# Minibinder edits against a Mycobacteriaceae anti-sigma factor antagonist

Target, an anti-sigma factor antagonist from Mycobacteriaceae (possibly one domain of it): MVFGLQRKPDGGERAGRLRAVVEQRGSACLVHAQGAVDAANLGVWHGLVAGAAAGTTAPGPLIVDAGGLEFMGVGAFAVLLEESARCRARGITLHLVSSQPVVARVVAATGLERDLAFSPTVDEALAAAPLRADIDHHG

Starting binder: PPPFTPAEIRELLREVRAVARKRGMTPRELLALAEENEAALELLFPGVSPATRRRFLRGLIRLIDEEEAA

Modelled complex:
Amino acid sequence: MVFGLQRKPDGGERAGRLRAVVEQRGSACLVHAQGAVDAANLGVWHGLVAGAAAGTTAPGPLIVDAGGLEFMGVGAFAVLLEESARCRARGITLHLVSSQPVVARVVAATGLERDLAFSPTVDEALAAAPLRADIDHHG
Amino acid sequence: PPPFTPAEIRELLREVRAVARKRGMTPRELLALAEENEAALELLFPGVSPATRRRFLRGLIRLIDEEEAA
Repeated sequence: MVFGLQRKPDGGERAGRLRAVVEQRGSACLVHAQGAVDAANLGVWHGLVAGAAAGTTAPGPLIVDAGGLEFMGVGAFAVLLEESARCRARGITLHLVSSQPVVARVVAATGLERDLAFSPTVDEALAAAPLRADIDHHG
Repeated sequence: PPPFTPAEIRELLREVRAVARKRGMTPRELLALAEENEAALELLFPGVSPATRRRFLRGLIRLIDEEEAA
């Protein structure tokens, strides 16, 4: 976060606080999100993630790359939780990617790793997609 | 790992705080209500099922309780 810099008005093509690029690689679907997710655009976030999930073929994964997001509010995580559960029912792992320490801490503190695969980079998410934690068998 | 700072907790819960303020309750009270009340859950997290949300809500309450205890 760059604090103290003047917030710039819209100067590019289209103004938007949330944008995404969707990419297909075999059965994997990658959503590269940019900007921020908050209450004002939560519906757009939900539609983006749900749409990408609908277009993902089992076994996936569906990789939500949030590395370009400056902010993720609680609602953004709740959407990922819901879509992760829906994807799991279809044999698809939804994988959250972010290198921001606060995101990793939220995942750890709320126990989200039981419901939402998490990696710091897309490369690690792609490498870890077929892994299963033994926790599911113990729990 | 270090505990969350007040600023980090405030930012994380910004959306919950906004709804709670509008309803005249604390964020903790609203989350506790949402854990047991489907309408409150829908208010906070539109389109997310109760089953999926409850574990997350318990985690958020725990986070608030741990911050207050520190």

All structures and outcomes here were computed rather than measured, and real binding may differ.

Mutant 1. The binder edits were E15->K/A18->V, both in helix 1. E15 had hydrogen-bonded to the target's backbone at A39, V74 and G75, while A18 had no lasting contact. The computed result was weaker binding than the starting design, which remained the running best. The mutant could not be placed reliably. Lysine probably could not replace a carboxylate as a hydrogen-bond acceptor, although A18->V may have contributed.

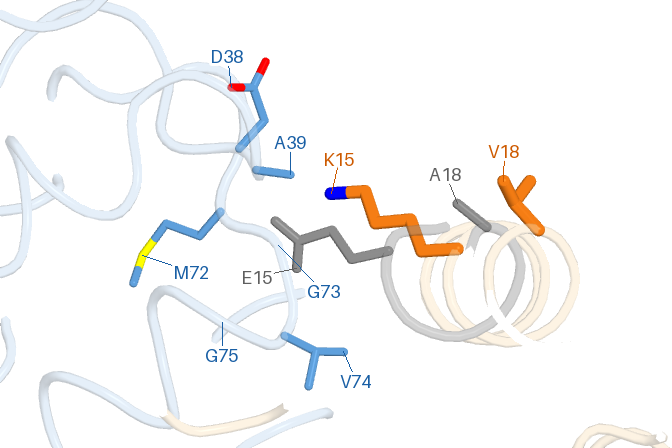
E15->K/A18->V laid onto the earlier pose near target D38, A39, V74 and G75, with old side chains gray, new ones orange and target residues blue. Here and below, any dashes link polar atoms that lie close in one sampled model; only those that persist from model to model count as bonds in the text.

Mutant 2. F56->W changed a helix 4 residue that lay against the target's hydrophobic patch of V74, F77, A78, L81, T110 and L112. In this variant, predicted recognition of the target was poorer, and the edit was dropped. No dependable pose emerged. Tryptophan kept the hydrophobic character, so its larger rigid ring was the likely problem.

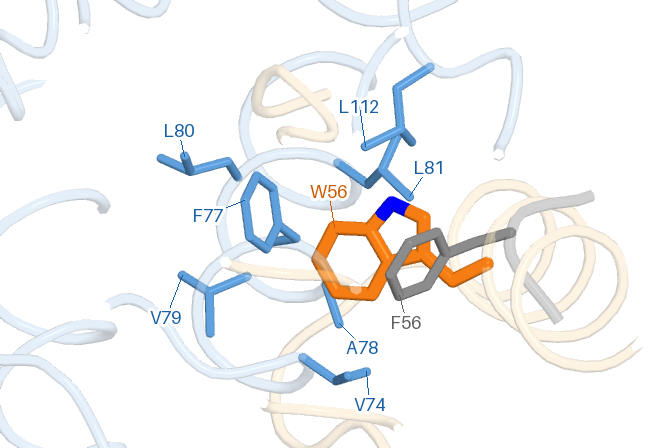
F56->W laid onto the earlier pose, with target V74, F77, A78, L81 and L112.

Mutant 3. T5->W/E15->V altered a loop residue that grazed the target's R105 and the glutamate bonded to the target's backbone. Compared with the running best, the pair produced looser predicted binding and was discarded. Its position on the target was uncertain. Valine, like lysine, cannot accept hydrogen bonds through its side chain, which may explain the loss, but T5->W was not tested separately.

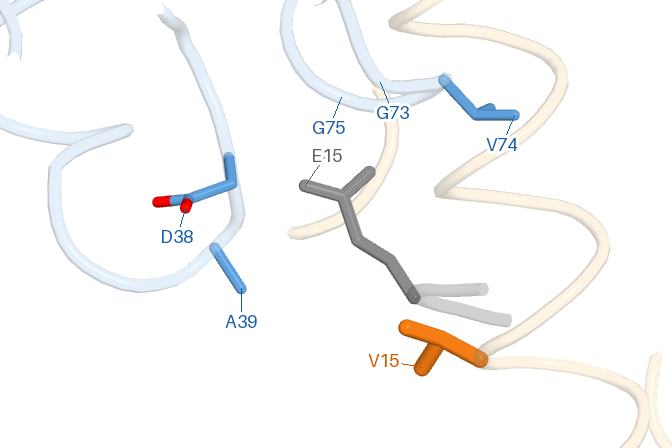
E15->V laid onto the earlier pose, with target A39, G73, V74 and G75.

Mutant 4. The edits were E8->R/L12->M/P46->D. In helix 1, E8 had formed a salt bridge with the target's R105, and L12 had rested against its V74 and V106. P46, in a loop, had only brushed the target's H46. The running best was predicted to remain the better binder, and the model found no convincing arrangement for the mutant. Setting arginine opposite arginine was a plausible cause, though any of the edits could have mattered.

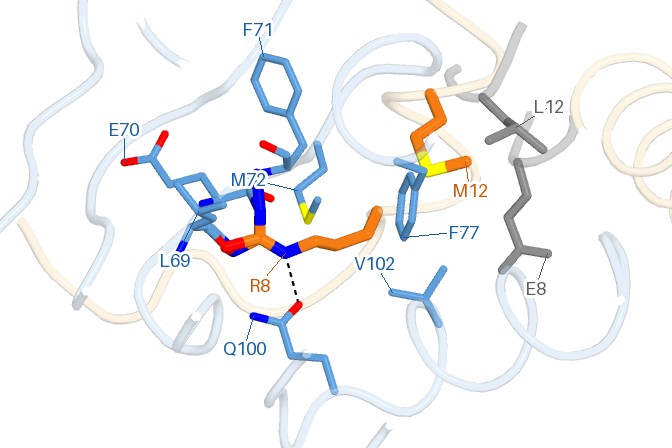
E8->R/L12->M, with target F71, M72, F77 and V102.

Mutant 5. R14->K/E15->D/R55->P changed two neighbours in helix 1 and a residue in helix 4. R14 had skimmed the target's D38, and E15 had bonded to its backbone. R55 had paired with the target's D115 while lying near the like-charged R114. Predicted binding went up, and this became the running best. K14 lay against the target's F71, D15 kept the backbone hydrogen bond to A39 but not those to V74 and G75, and P55 made only glancing contact with T110 and R114. A shorter acid evidently could serve at position 15, but the contacts did not explain the gain.

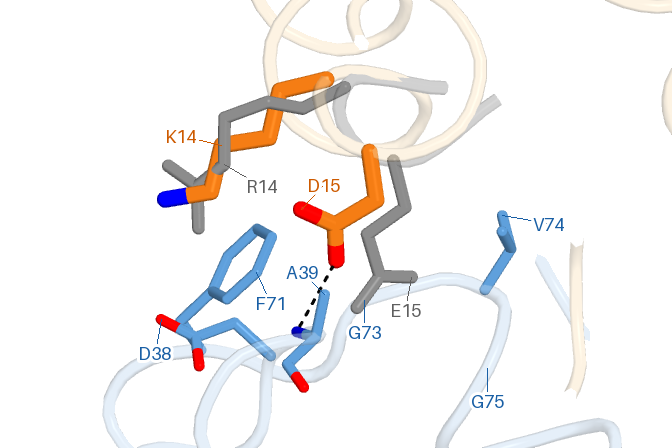
R14->K/E15->D, with target D38, A39, F71, V74 and G75.

Mutant 6. The edits were F4->W/R53->E/F56->W. The loop residue F4 had lain against the target's V102, R105 and V106. In helix 4, R53 had touched the target's L81 and F56 its hydrophobic patch. Following these edits, the modelled complex was much less stable and had no well-defined pose, so none was kept. F56->W had already been unfavourable alone, and a second enlarged ring or the charge reversal may have added to the damage.

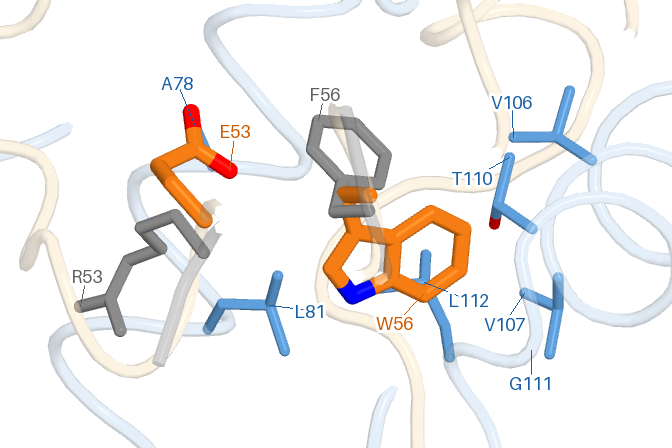
R53->E/F56->W laid onto the earlier pose, with target A78, L81, T110 and L112.

Mutant 7. P3->Q/F45->I changed two loop residues. The backbone of P3 had hydrogen-bonded to the target's R105, and F45 had covered its V74, G75 and A78. Much weaker binding was computed, and the pair was rejected. The mutant had no trustworthy placement. Branched isoleucine may have covered those small residues less well than a flat ring, or losing proline may have loosened the binder's N-terminus.

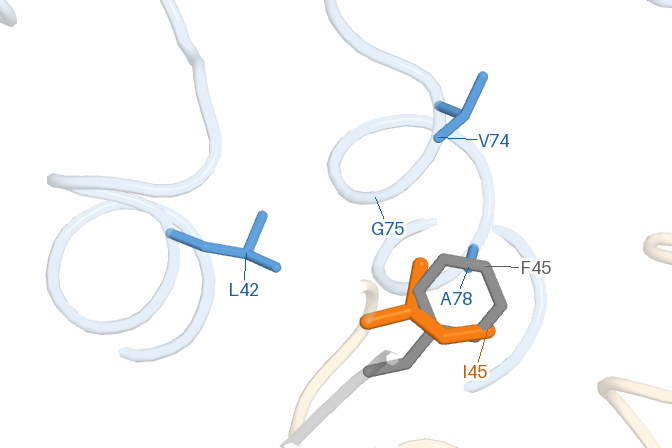
F45->I, with target L42, V74, G75 and A78.

Mutant 8. L12->M/F45->I/G47->S again replaced the leucine on the target's V74 and V106 and the ring over its V74, G75 and A78, along with a loop glycine at the fringe of the target's H46. Predicted recognition was far poorer, with no settled pose, and the running best stood. A second large loss involving F45->I cast suspicion on that edit without isolating it.

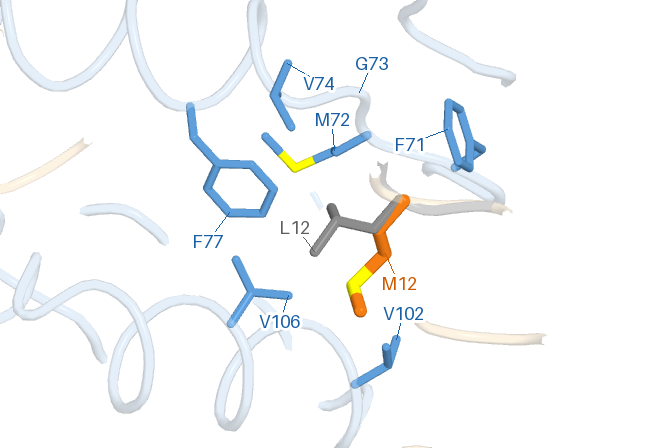
L12->M, with target V74, F77, V102 and V106.

Mutant 9. V48->W enlarged a loop residue that sat against the target's A78 and V79. Compared with the running best, it produced looser predicted binding and was not retained. The model could not position it with confidence. Valine lay close against a target helix, where there was probably too little room for an indole ring.

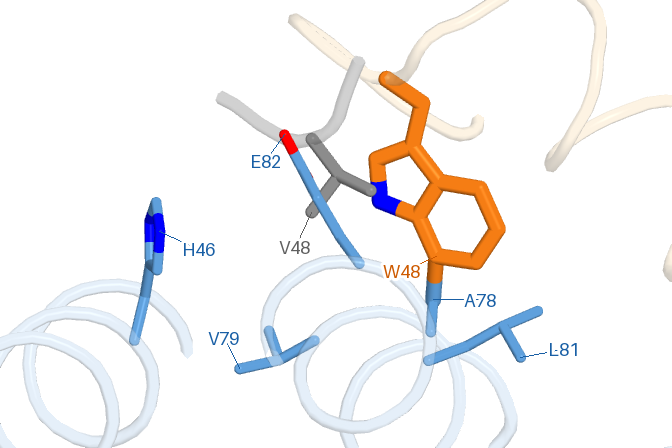
V48->W, with target H46, A78, V79 and E82.

Mutant 10. The edits were E8->I/E11->Y/F56->L. E8 had paired with the target's R105, E11 in helix 1 had leaned on its F71, and F56 had occupied its hydrophobic patch. The running best was predicted to be the better binder by a wide margin and was kept. No reliable complex was obtained. Isoleucine could not make the salt bridge, and leucine may have fitted the patch poorly, but the effects could not be separated.

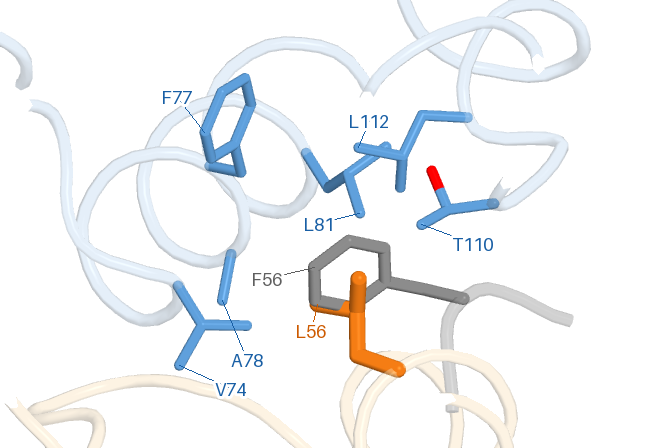
F56->L, with target V74, F77, A78, L81 and L112.

Mutant 11. G47->T/P55->H replaced residues in slight contact with the target, G47 near its H46 and P55 near its T110 and R114. Predicted binding went down sharply, the pose was unresolved, and both edits were dropped. Such marginal contacts did not account for the loss. Glycine may have allowed a loop conformation that threonine resisted.

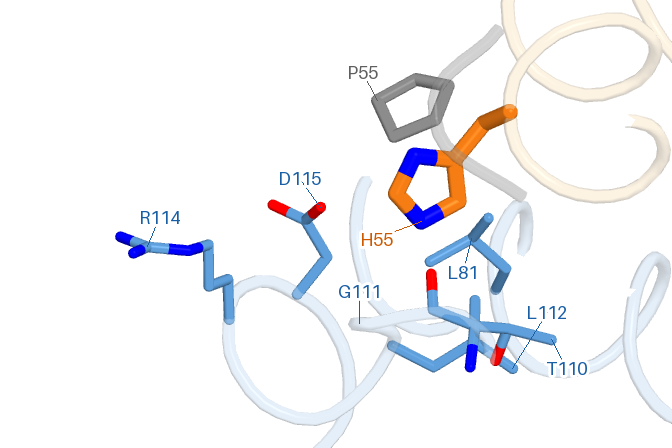
P55->H, with target L81, T110, R114 and D115.

Mutant 12. P55->R put the original arginine back in place of the proline bordering the target's T110 and R114. Following this edit, the modelled complex was more stable, and it became the running best. R55 lay along the target's L81, hydrogen-bonded to the T110 backbone and formed a salt bridge with D115. The pose shifted, bringing binder F4 against target A109, and binder E8 and L12 against target V102. Arginine probably suited the site by combining a long nonpolar stem with a charged tip. Only R14->K/E15->D now differed from the start, so that pair was beneficial without the proline.

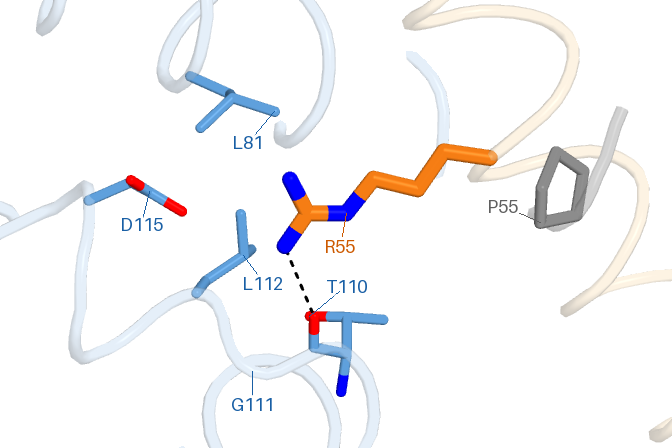
P55->R, with the old binder laid onto the new pose beside target L81, T110, G111 and D115.

Mutant 13. P2->D/F56->M changed a loop residue that grazed the target's R105 and the ring then touching its V74, F77, A78 and L112. Tighter binding was computed, and the pair joined the running best. D2 remained peripheral to R105, while M56 contacted the target's F77, A78, L81 and L112. Binder L12 gained a backbone hydrogen bond with target V74 but left V102, binder L63 reached target A109, and binder F45 left target G75. Flexible methionine may have adapted to the patch better than a ring or a branched chain, though an acid near R105 could also have helped.

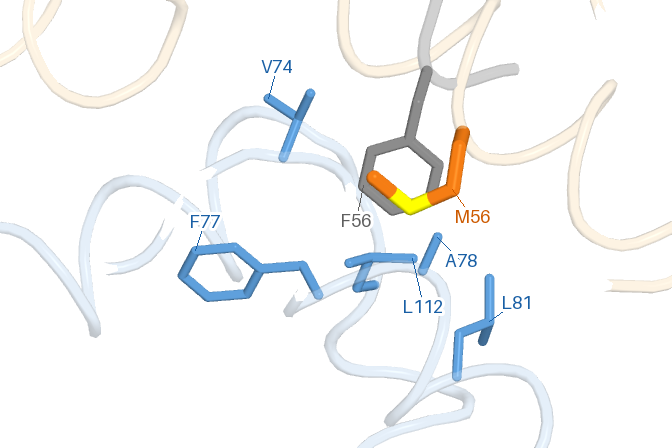
F56->M, with target V74, F77, A78, L81 and L112.

Mutant 14. P3->L/E8->K replaced a proline at the edge of the target's R105 and the glutamate that paired with R105 and touched V102. Predicted recognition was much poorer, and the mutant was set aside. It had no credible pose. As in mutant 4, a positive charge facing R105 was a likely cause, although the proline was lost as well.

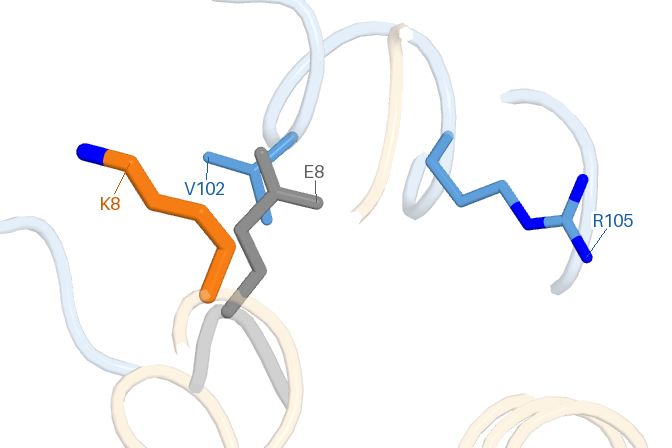
E8->K, with target V102 and R105.

Mutant 15. The edits were F4->Y/E11->Q/T52->I. F4 had nestled among the target's V102, R105, V106 and A109, and E11 had touched its F71. T52, in helix 4, had met the target's A78, L81 and E82 and hydrogen-bonded to E82. Against the running best, the set produced far looser predicted binding and was rejected. Y4 hydrogen-bonded to R105 but lost its nonpolar partners, Q11 stayed on F71, and I52 kept its neighbours without the hydrogen bond. The salt bridge from binder E8 to R105 also disappeared. New contacts from binder F45, V48 and R62 apparently did not compensate.

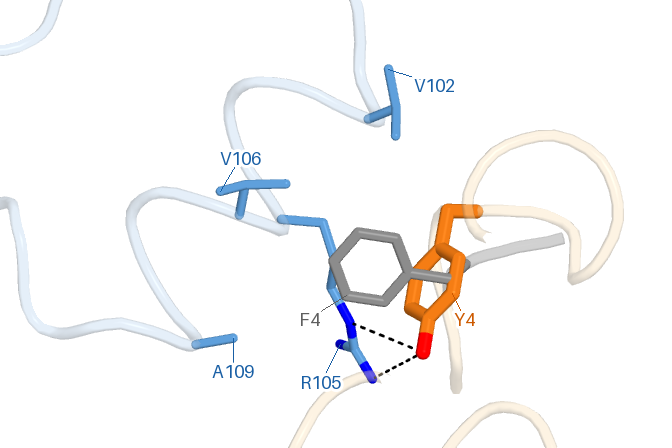
F4->Y, with target V102, R105, V106 and A109.

Mutant 16. L60->H/R62->H/E66->W all fell in helix 4. L60 had touched the target's V74, R62 had hydrogen-bonded to the backbone of its A109, and E66 had just reached A109. The running best was expected to remain much the better binder, and nothing was carried forward. The mutant's placement was unreliable. Histidine may have been too polar at position 60 or too short at 62, and the tryptophan's part was unknown.

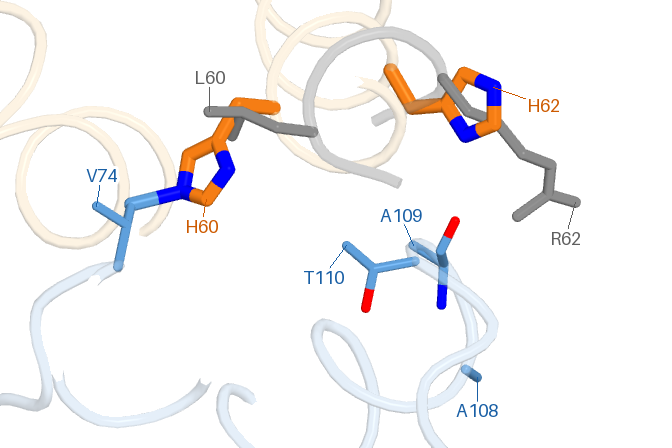
L60->H/R62->H, with target V74, A108, A109 and T110.

Mutant 17. F4->Y was made alone, adding a hydroxyl to the ring among the target's V102, R105, V106 and A109. Predicted binding fell steeply, and phenylalanine was retained. Y4 held no lasting contact. Binder V48 gained target A78, but binder L12 lost its hydrogen bond to target V74 and binder M56 left target L81. The largely nonpolar site probably could not accommodate the hydroxyl. This edit could have accounted for mutant 15 by itself, leaving the effects of E11->Q and T52->I open.

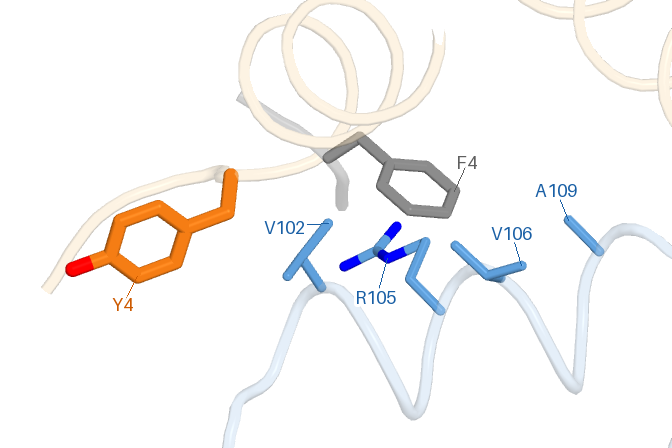
F4->Y on its own, with target V102, R105, V106 and A109.

Mutant 18. T52->G removed the side chain that met the target's A78 and L81 and hydrogen-bonded to its E82. Following the edit, the modelled complex was far less stable, and threonine stayed. No clear pose was found. Glycine offered neither side-chain packing nor a hydroxyl, and it may also have destabilised helix 4.

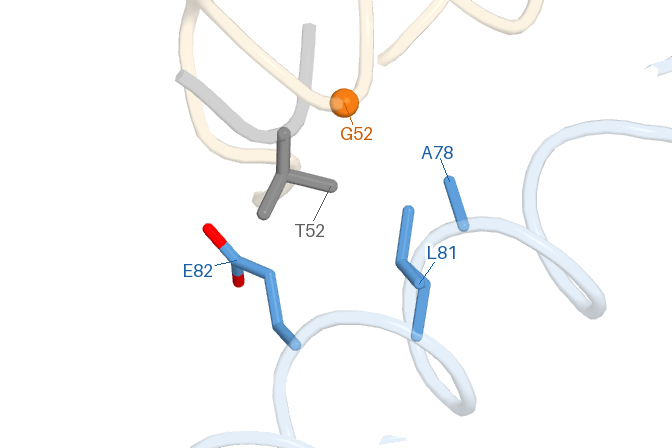
T52->G, with target A78, L81 and E82.

Mutant 19. E67->M changed a residue late in helix 4 that had no persistent target contact. Tighter binding was computed, and the edit was kept. M67 likewise made no steady contact. Binder K14 gained the target's D38, while binder F4 lost target A109 and binder L12 lost target V74. These changes did not explain the improvement, which may have arisen indirectly within the binder.

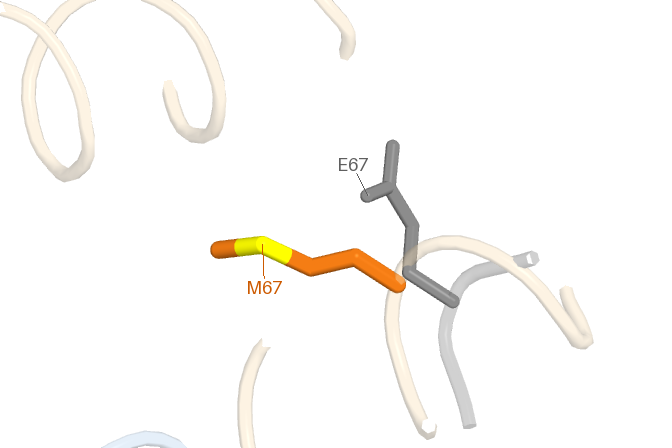
E67->M, with no target residue close enough to be drawn.

Mutant 19 was the best design overall. It carried P2->D/R14->K/E15->D/F56->M/E67->M, had a confidently modelled interface, and was predicted to bind far better than the start.

Final binder: PDPFTPAEIRELLKDVRAVARKRGMTPRELLALAEENEAALELLFPGVSPATRRRMLRGLIRLIDEMEAA

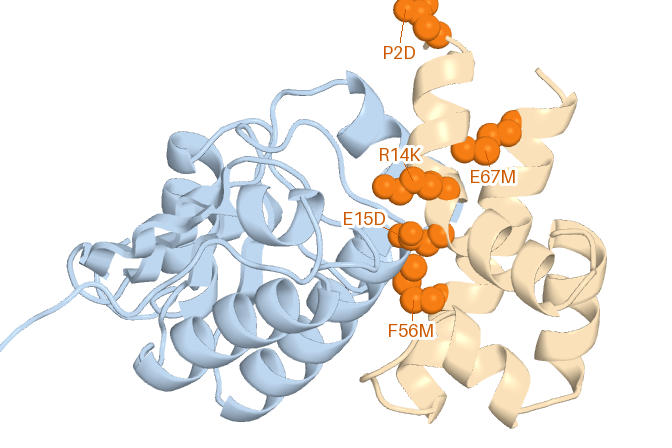
The whole final complex, with the target pale blue, the binder pale orange and side chains that differ from the start as orange spheres.

The predictions favoured close-fitting nonpolar side chains over the target's helices. Methionine at binder position 56 suited the target's F77, A78, L81 and L112, though it was tested only alongside P2->D. Binder F45 and L60 covered target V74, and binder L12 met target V106. Position 4 favoured phenylalanine against the target's V102, R105 and V106.

Around this core, the predictions favoured matched polar partners. Binder E8 paired with the target's R105, which also bonded to the binder's backbone at positions 2 and 3. Binder K14 and D15 together engaged the target's D38 and the backbone of A39. The hydroxyls of binder S49 and T52 bonded to the target's E82, and binder R55 reached the target's D115 and the backbone of T110 and G111.

The clearest things to avoid, each predicted to weaken binding as a single change, were tryptophan at binder position 48 or 56, tyrosine at 4 and glycine at 52. Proline at 55 was also less favoured than arginine. Losing the acid at 8 or 15, isoleucine at 45, and replacing P3 or G47 were disfavoured each time they appeared, but only ever in combination with other edits.